Mutations in a nanobody against a rhodanese-like protein

The target is a rhodanese-like domain-containing protein from Helicobacter mustelae.

Target sequence: MQVKALSPSEFVFKISSLMVIDTRNRVSFLSRHIKDSLNLQNYNLILNILDKNKIFKPVCFVCFSSRNAKKAAYQFVSLNPSYQHAYTYYLESSIMELDGLVEFVEFHSTNDFSSTISPIPPPPYLCHLSNQTTESNRPH

Starting nanobody, numbered sequentially along the chain: QVQLQESGGGLVQPGGSLRLSCAASGDITRFSVTGWYRQSPGKQRELVATIFSDGDTFHVYSVKGRFTISRENAKNAWYLQMNSLKPEDTGVYYCHAEDRSGEDSWGQGTQVTVSS

The two are predicted to dock like this:
Amino acid sequence: MQVKALSPSEFVFKISSLMVIDTRNRVSFLSRHIKDSLNLQNYNLILNILDKNKIFKPVCFVCFSSRNAKKAAYQFVSLNPSYQHAYTYYLESSIMELDGLVEFVEFHSTNDFSSTISPIPPPPYLCHLSNQTTESNRPH
Amino acid sequence: QVQLQESGGGLVQPGGSLRLSCAASGDITRFSVTGWYRQSPGKQRELVATIFSDGDTFHVYSVKGRFTISRENAKNAWYLQMNSLKPEDTGVYYCHAEDRSGEDSWGQGTQVTVSS
């Protein structure tokens, strides 16, 4: 099982065959995210959640930073030896580069019946915009 | 294309140690990720450990605390120190690299056998 980069155009081509995992903080995800994506930061639980929901697709990680999405992909693979797909993917760009290329969902404060809001587990790797230093993280 | 060659495999008793080396034919600073995979008999190739160019490391749970990956850019090499070896660690170990465009490079593999 290998980790593979997807350019924005390759991601657009493959998106219907992928389970997109958004590693951004919960506020960023709720504000705006790729349709049908999950905000899951506990990467050792991803397969259990996918199995419960009958999702048999390879995963693709997205974030504000492609570096952090790549790290999430390698951490996911290191934590999930039972993953059976040939590849785990990550987006080789910021999620922001997909504006106008794929469908996004926006959370609005009015009348959103969002049973589609993803669970809120604590993230093991936070994905930040460069001007968001650390929300509650501390250096080790 | 950069060529990768593993060394340091062999036969060892349970509880023993081995150090694997991957020598690259060129400058490894081009690789954002360098690492090790293994393939046990009758199983698929699996990740063992990775080290990023910034020094971040990831180890699979089954080897965490026993195996340590390291990287020496000046020597165009990375290593896997394997301690407290168990029979389930038996397999062919491959060094692996990924450049910043996501292009993969693989070694030929080295056999590690852990048996009494």
């Amino acid at each position: 099982m290998q980790v593979k980069a997807l350019s924005p155009s390759e991601f657009v081509f493959k998106i219907s065959s992928l389970m997109v995992i958004d590693t951004r903080n919960r506020v960023s995800f709720l504000s705006r995210h790729i349709k049908d994506s999950l905000n899951l930061q506990n990467y050792n639980l991803i397969l259990n959640i996918l199995d419960k929901n009958k999702i048999f697709k390879p995963v693709c990680f997205v974030c504000f930073s492609s570096r952090n999405a790549k790290k999430a992909a390698y951490q996911f693979v290191s934590l999930n030896p039972s993953y059976q797909h040939a590849y785990t993917y990550y987006l080789e760009s910021s999620i922001m580069e997909l504006d106008g290329l794929v469908e996004f969902v926006e959370f609005h404060s009015t009348n959103d019946f969002s049973s589609t809001i993803s669970p809120i587990p604590p993230p093991p790797y936070l994905c930040h915009l460069s001007n968001q230093t650390t929300e509650s993280n501390r250096p080790h | 294309q950069v060529q990768l060659q593993e060394s340091g495999g062999g036969l060892v008793q349970p509880g023993g140690s081995l150090r694997l080396s991957c020598a690259a034919s060129g400058d490894i600073t081009r690789f954002s990720v360098t690492g090790w995979y293994r393939q046990s008999p009758g199983k698929q190739r699996e990740l063992v450990a990775t080290i990023f160019s910034d020094g971040d490391t990831f180890h699979v749970y089954s080897v965490k605390g026993r195996f340590t990956i390291s990287r020496e850019n000046a020597k165009n090499a990375w290593y896997l120190q394997m301690n407290s070896l168990k029979p389930e660690d038996t397999g062919v170990y491959y060094c692996h690299a990924e450049d910043r465009s996501g292009e993969d490079s693989w070694g030929q593999g080295t056999q590690v056998t852990v048996s009494s």

All structures and binding effects described here are computed rather than measured.

What do Asp56Glu/Glu98Met, in CDR2 and CDR3, do to the starting nanobody? Predicted affinity is higher, and this mutant becomes the parent. Glu56 keeps the salt bridge to target Lys71, while Met98 trades hydrogen bonds with target Tyr74 and Tyr90 for packing against those rings and Lys70. That nonpolar contact may outweigh the packing lost by binder Phe58 on target Tyr125 and binder Val60 on target Ser78, though neither mutation is tested alone.

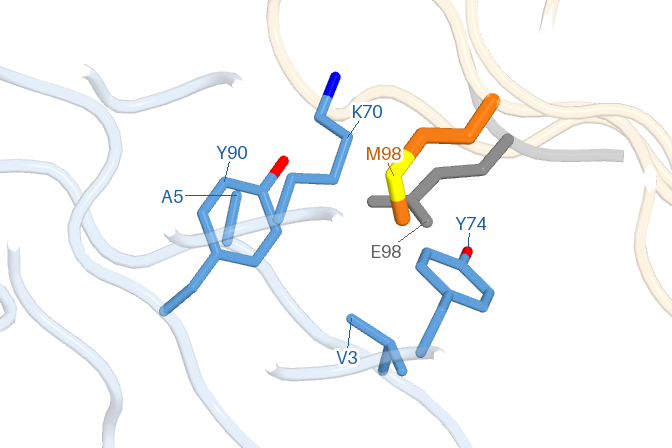
Glu98Met, with the old side chain gray, the new one orange, and target residues including Lys70, Tyr74 and Tyr90 blue. Here and below, any dashes link polar atoms that lie close in one sampled model; the description keeps to bonds found in a majority of the models.

How does Val33Leu in CDR1 fare? It is far inferior by the score. Valine rests against target Lys70 and Tyr74, whereas the mutant cannot be placed reliably. A longer, wholly nonpolar side chain may fit poorly against this helix.

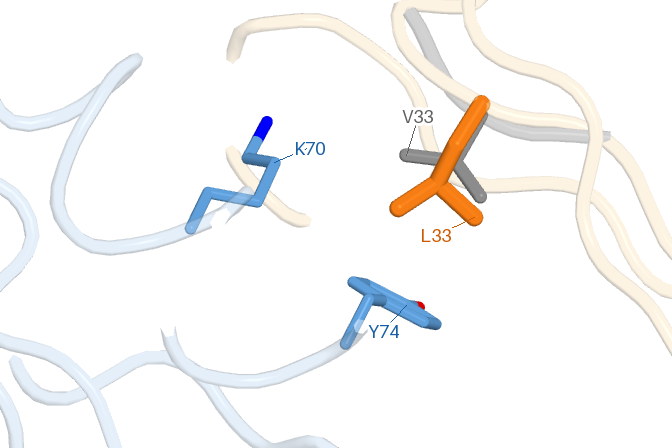
Val33Leu laid onto the parent's pose, beside target Lys70 and Tyr74.

What follows from Ser32Ala/Thr50Pro/Gly102Arg, one mutation in each CDR? Predicted affinity is much lower, with no dependable binding mode. Alanine lacks the hydroxyl that bonds to target Lys70, and proline may distort the strand where threonine meets target Tyr74. Arginine also adds bulk where glycine only grazes the target.

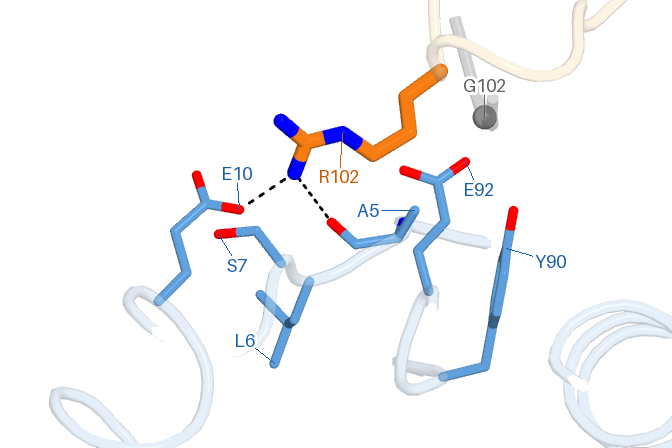
Gly102Arg near target Ala5, Glu10, Tyr90 and Glu92.

How does Phe58Gln/Gly102Val compare with the parent? It is predicted to destabilize the complex greatly, leaving its geometry uncertain. Glutamine removes the CDR2 ring lying against target Tyr74 and Gln75, and valine may restrict the CDR3 backbone. Either could be responsible.

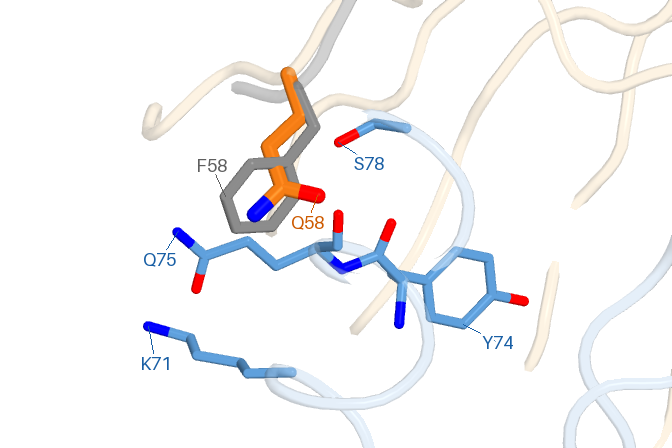
Phe58Gln overlaid on the parent's pose, with target Lys71, Tyr74, Gln75 and Ser78.

What does Ser32Glu do in CDR1? It is predicted to stabilize the complex and is carried forward. A hydrogen bond to target Lys70 gives way to salt bridges with target Arg67 and Lys70, plus packing along Arg67. Binder Val60 also regains contact with target Ser78. A long acidic side chain appears well matched to this basic patch.

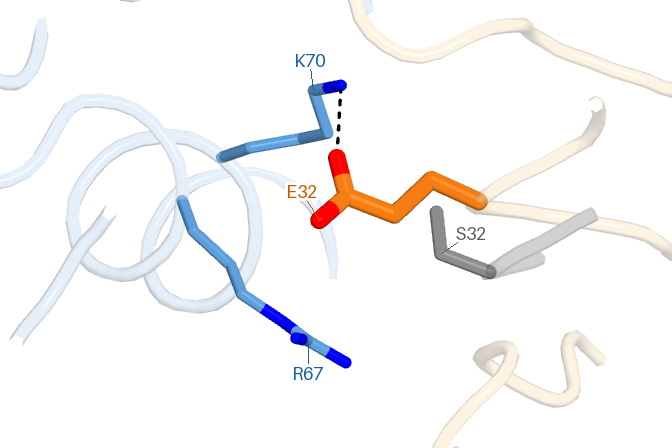
Ser32Glu with target Arg67 and Lys70.

What is the effect of Phe52Tyr in CDR2? Predicted affinity is far lower. Phenylalanine nestles among target Lys70, Lys71 and Tyr74, but no convincing complex emerges with tyrosine. The added hydroxyl may lack room or a polar partner.

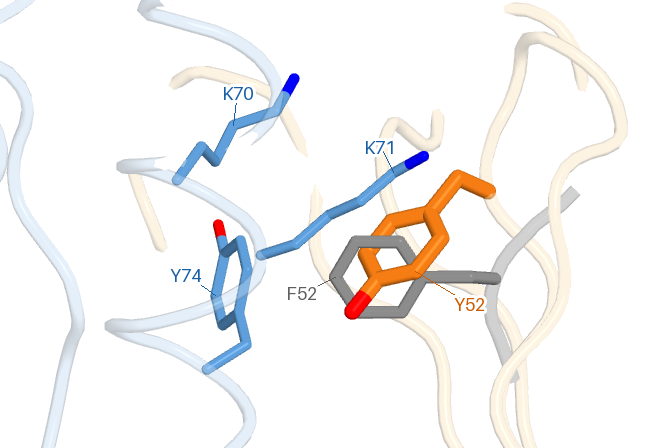
Phe52Tyr among target Lys70, Lys71 and Tyr74.

What happens with Glu32Asp/Met98Glu, which shortens one acid and restores another? The mutant is inferior by the score. Asp32 keeps the salt bridges but loses packing on target Arg67. Glu98 replaces methionine's packing on target Tyr74 with hydrogen bonds to Tyr74 and Tyr90, and forms a salt bridge to target Lys70. These contacts do not readily explain the decline, though stripping water from Glu98 may be costly.

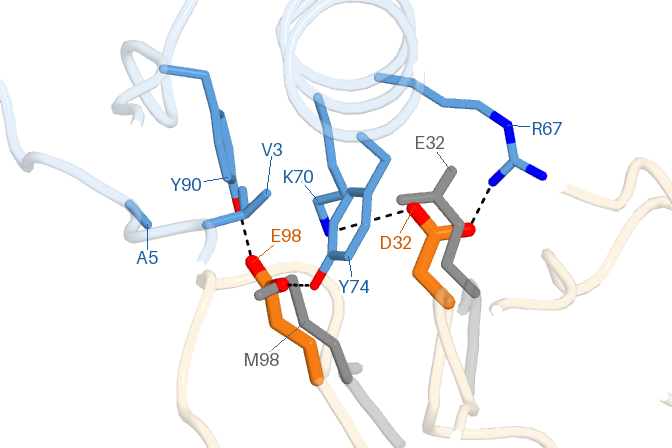
Glu32Asp/Met98Glu with target Arg67, Lys70, Tyr74 and Tyr90.

Where does Glu56Ala leave the design? It is far inferior by the score. The CDR2 glutamate lies along target Lys71 and pairs with its charge, whereas alanine only brushes it. The acid's charge and reach therefore seem important.

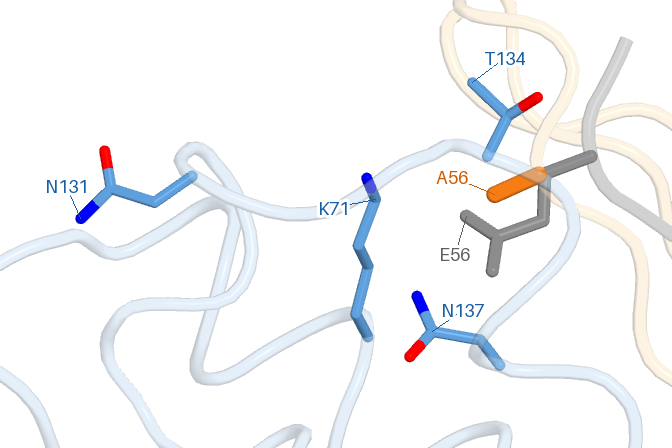
Glu56Ala near target Lys71 and Thr134.

How does the complex respond to Glu32Asp/Asp54Trp? Predicted affinity is much lower, and the nanobody has no reliable placement. Tryptophan cannot replace the CDR2 aspartate's salt bridges to target Arg67 and Lys71. Since an earlier mutant with Asp32 still docks, Trp54 is the likelier cause.

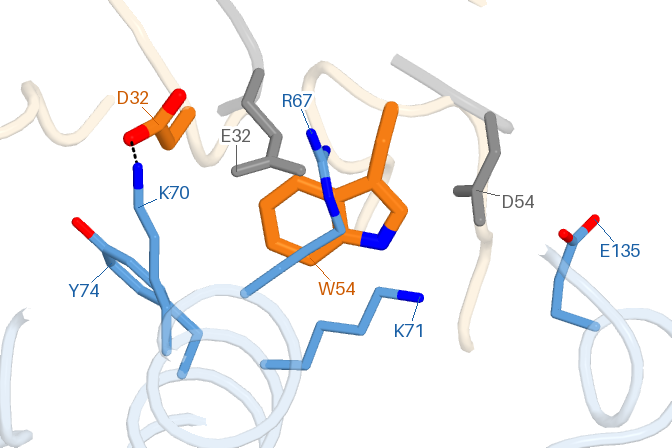
Glu32Asp/Asp54Trp with target Arg67, Lys70, Lys71 and Tyr74.

What about Phe52Ile? It is predicted to destabilize the complex severely, and no trustworthy arrangement is found. Isoleucine is still hydrophobic, so the surface formed by target Lys70, Lys71 and Tyr74 seems to require phenylalanine's particular shape.

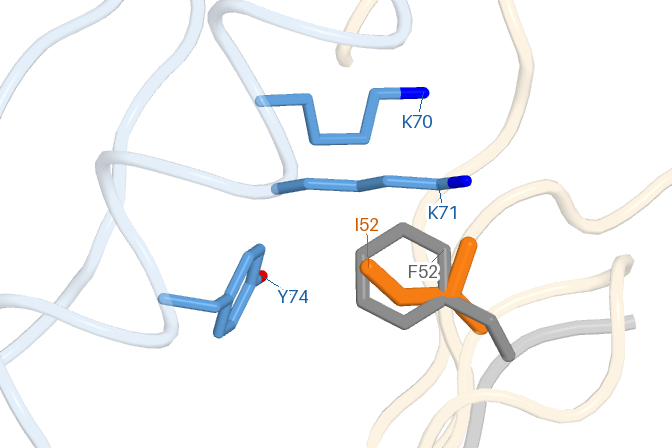
Phe52Ile beside target Lys70, Lys71 and Tyr74.

What do Arg30Asn/Val33Asn/Ser53Asn do across CDR1 and CDR2? The mutant is superior by the score and becomes the parent. Asn33 keeps valine's packing on target Tyr74 and adds hydrogen bonds to Lys70 and Tyr74. Asn53 bonds to target Arg67 as serine does, and position 30 makes no lasting contact either way.

Binder Gln44, Leu47 and Phe58 gain contacts with target Ala86, Met1 and Lys71, respectively, while binder Met98 leaves target Lys70. The new hydrogen bonds may help, as may shedding a positive charge when facing a basic helix, but no mutation is isolated.

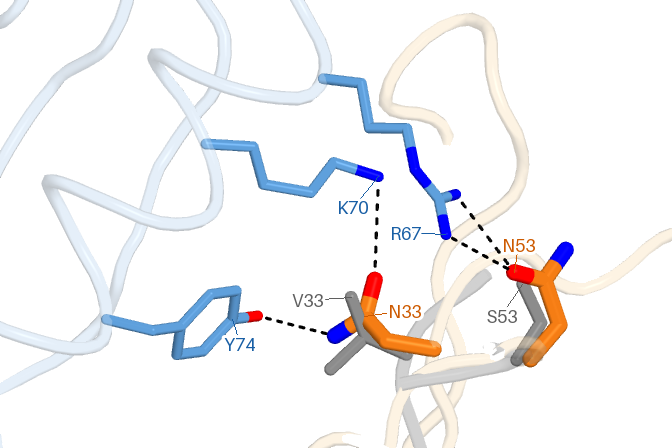
Val33Asn/Ser53Asn with target Arg67, Lys70 and Tyr74.

How does Asp54Arg/Phe58Trp in CDR2 perform? It is far inferior by the score and yields no credible docking. Arginine probably repels target Arg67 and Lys71, the aspartate's partners. Tryptophan may also be too large for phenylalanine's place against target Lys71, Tyr74 and Gln75.

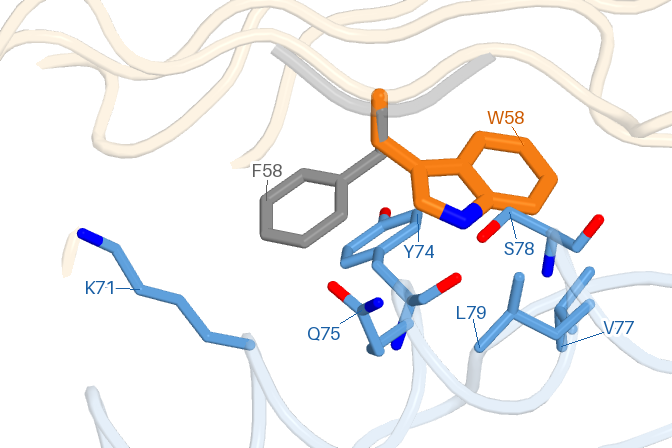
Phe58Trp laid onto the parent's pose, near target Lys71, Tyr74 and Gln75.

What comes of Glu56Tyr/Phe58Met? Predicted affinity is far lower, and the nanobody sits elsewhere. Tyr56 now meets target Arg26, Phe29 and Asn39, bonding to the Asn39 backbone, while Met58 touches target Leu38. Losing both the acid and the ring beside target Lys71 probably undermines the original site.

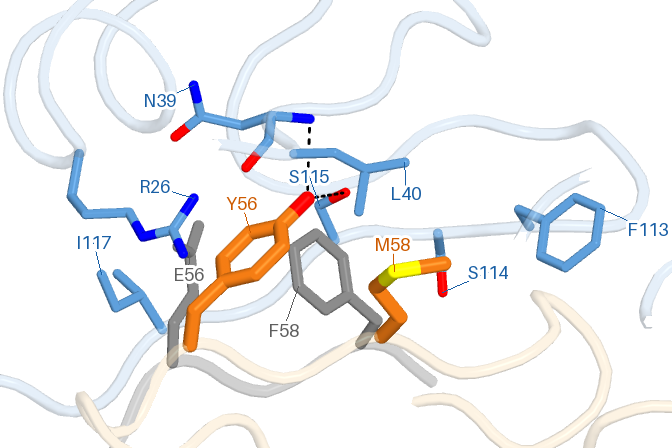
Glu56Tyr/Phe58Met near target Arg26 and Asn39, with the parent laid onto the mutant's pose.

How does Thr50Phe/Asp54Asn compare? It is predicted to destabilize the complex greatly, with no well-defined binding mode. Phenylalanine may crowd target Tyr74 where the small threonine fits, and neutral asparagine gives up the salt bridges to target Arg67 and Lys71.

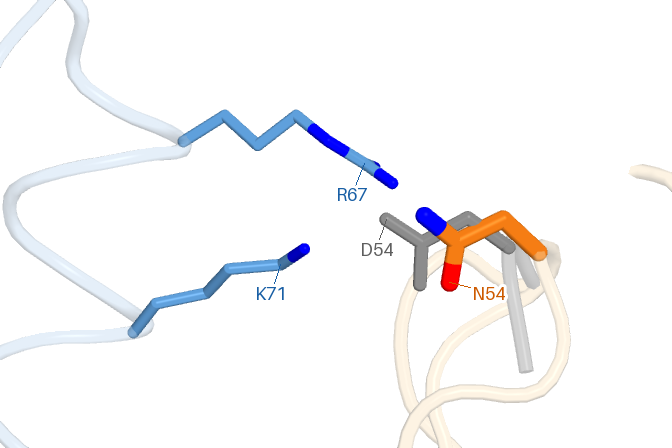
Asp54Asn overlaid on the parent's pose, with target Arg67 and Lys71.

What results from Phe52Leu/Asp54Gly/Asp99Asn? The mutant is far inferior by the score and cannot be positioned with confidence. CDR2 loses both its ring against target Lys70, Lys71 and Tyr74 and an acid facing target Arg67 and Lys71. In CDR3, Asp99 bonds to target Lys70 through its backbone, which asparagine could in principle preserve.

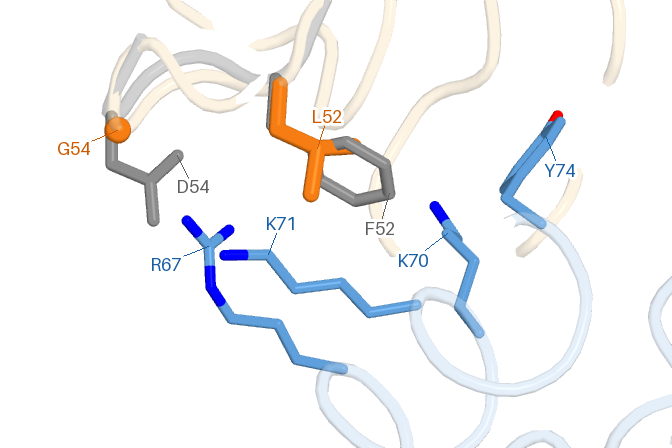
Phe52Leu/Asp54Gly on the parent's pose, with target Arg67, Lys70, Lys71 and Tyr74.

What happens when Glu32Trp/Arg100Tyr adds aromatics to CDR1 and CDR3? Predicted affinity is much lower, and no reliable complex appears. Binder Arg100 only skims target Glu92, so losing Glu32's salt bridges to target Arg67 and Lys70 is the more plausible cause.

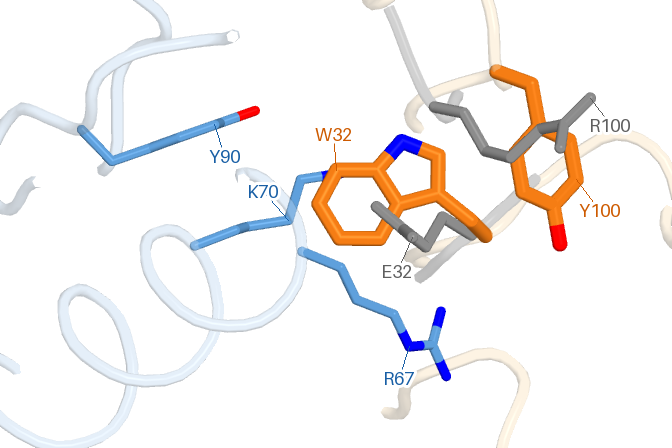
Glu32Trp/Arg100Tyr on the parent's pose, with target Arg67, Lys70 and Tyr90.

How does Thr50Leu/Asn53Arg/Ser101Phe fare? It is predicted to destabilize the complex sharply, leaving the binding mode unresolved. Leucine may crowd target Tyr74, and arginine puts a like charge where asparagine bonds to target Arg67. Ser101 in CDR3 hardly reaches target Glu92, so its role is unclear.

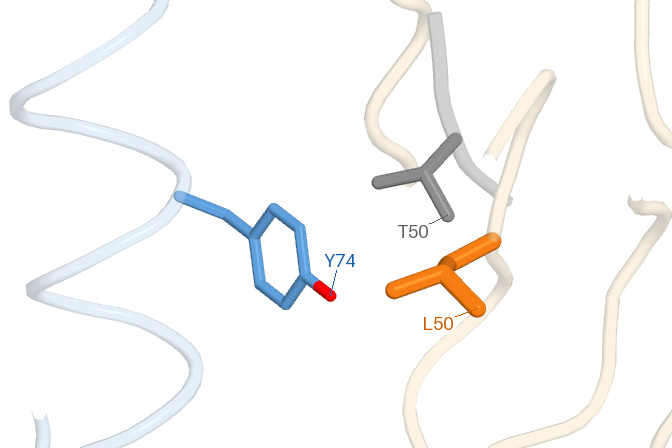
Thr50Leu beside target Tyr74.

The best design overall carries Arg30Asn/Ser32Glu/Val33Asn/Ser53Asn/Asp56Glu/Glu98Met. Its predicted affinity is far higher than the starting nanobody's, and its interface is modelled with confidence.

Final sequence: QVQLQESGGGLVQPGGSLRLSCAASGDITNFENTGWYRQSPGKQRELVATIFNDGETFHVYSVKGRFTISRENAKNAWYLQMNSLKPEDTGVYYCHAMDRSGEDSWGQGTQVTVSS

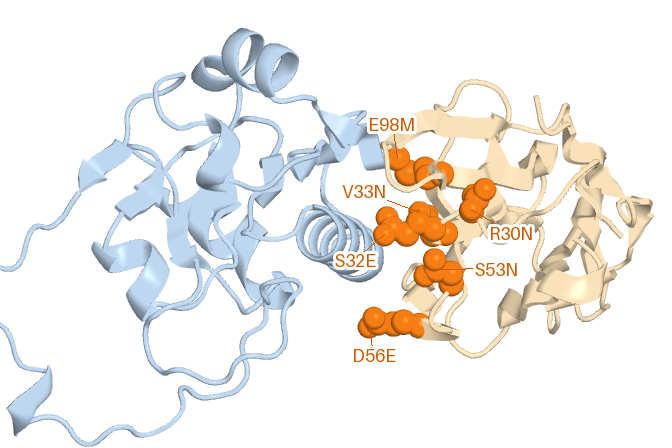
The final complex, with the target pale blue, the nanobody pale orange, and side chains that differ from the start as orange spheres.

The predictions favor a binder that meets target Arg67, Lys70 and Lys71 with acids, here Glu32, Asp54 and Glu56, supported by hydrogen bonds from Asn33 and Asn53. Around target Tyr74, they favor close packing from the binder's small Thr50, aromatic Phe52 and Phe58, and flexible, nonpolar Met98. The framework adds backbone hydrogen bonds, from Arg45 and Leu47 to target Met1 and from Tyr61 to target Ser78. Single mutations support binder Glu32, Phe52 and Glu56 most directly, while the other side-chain preferences rest largely on combined changes.

The predictions argue against removing or reversing the binder's acidic charges, replacing Phe52 even with tyrosine, and placing leucine at 33. Less certainly, they also disfavor bulky side chains or proline at 50 and replacements for Phe58.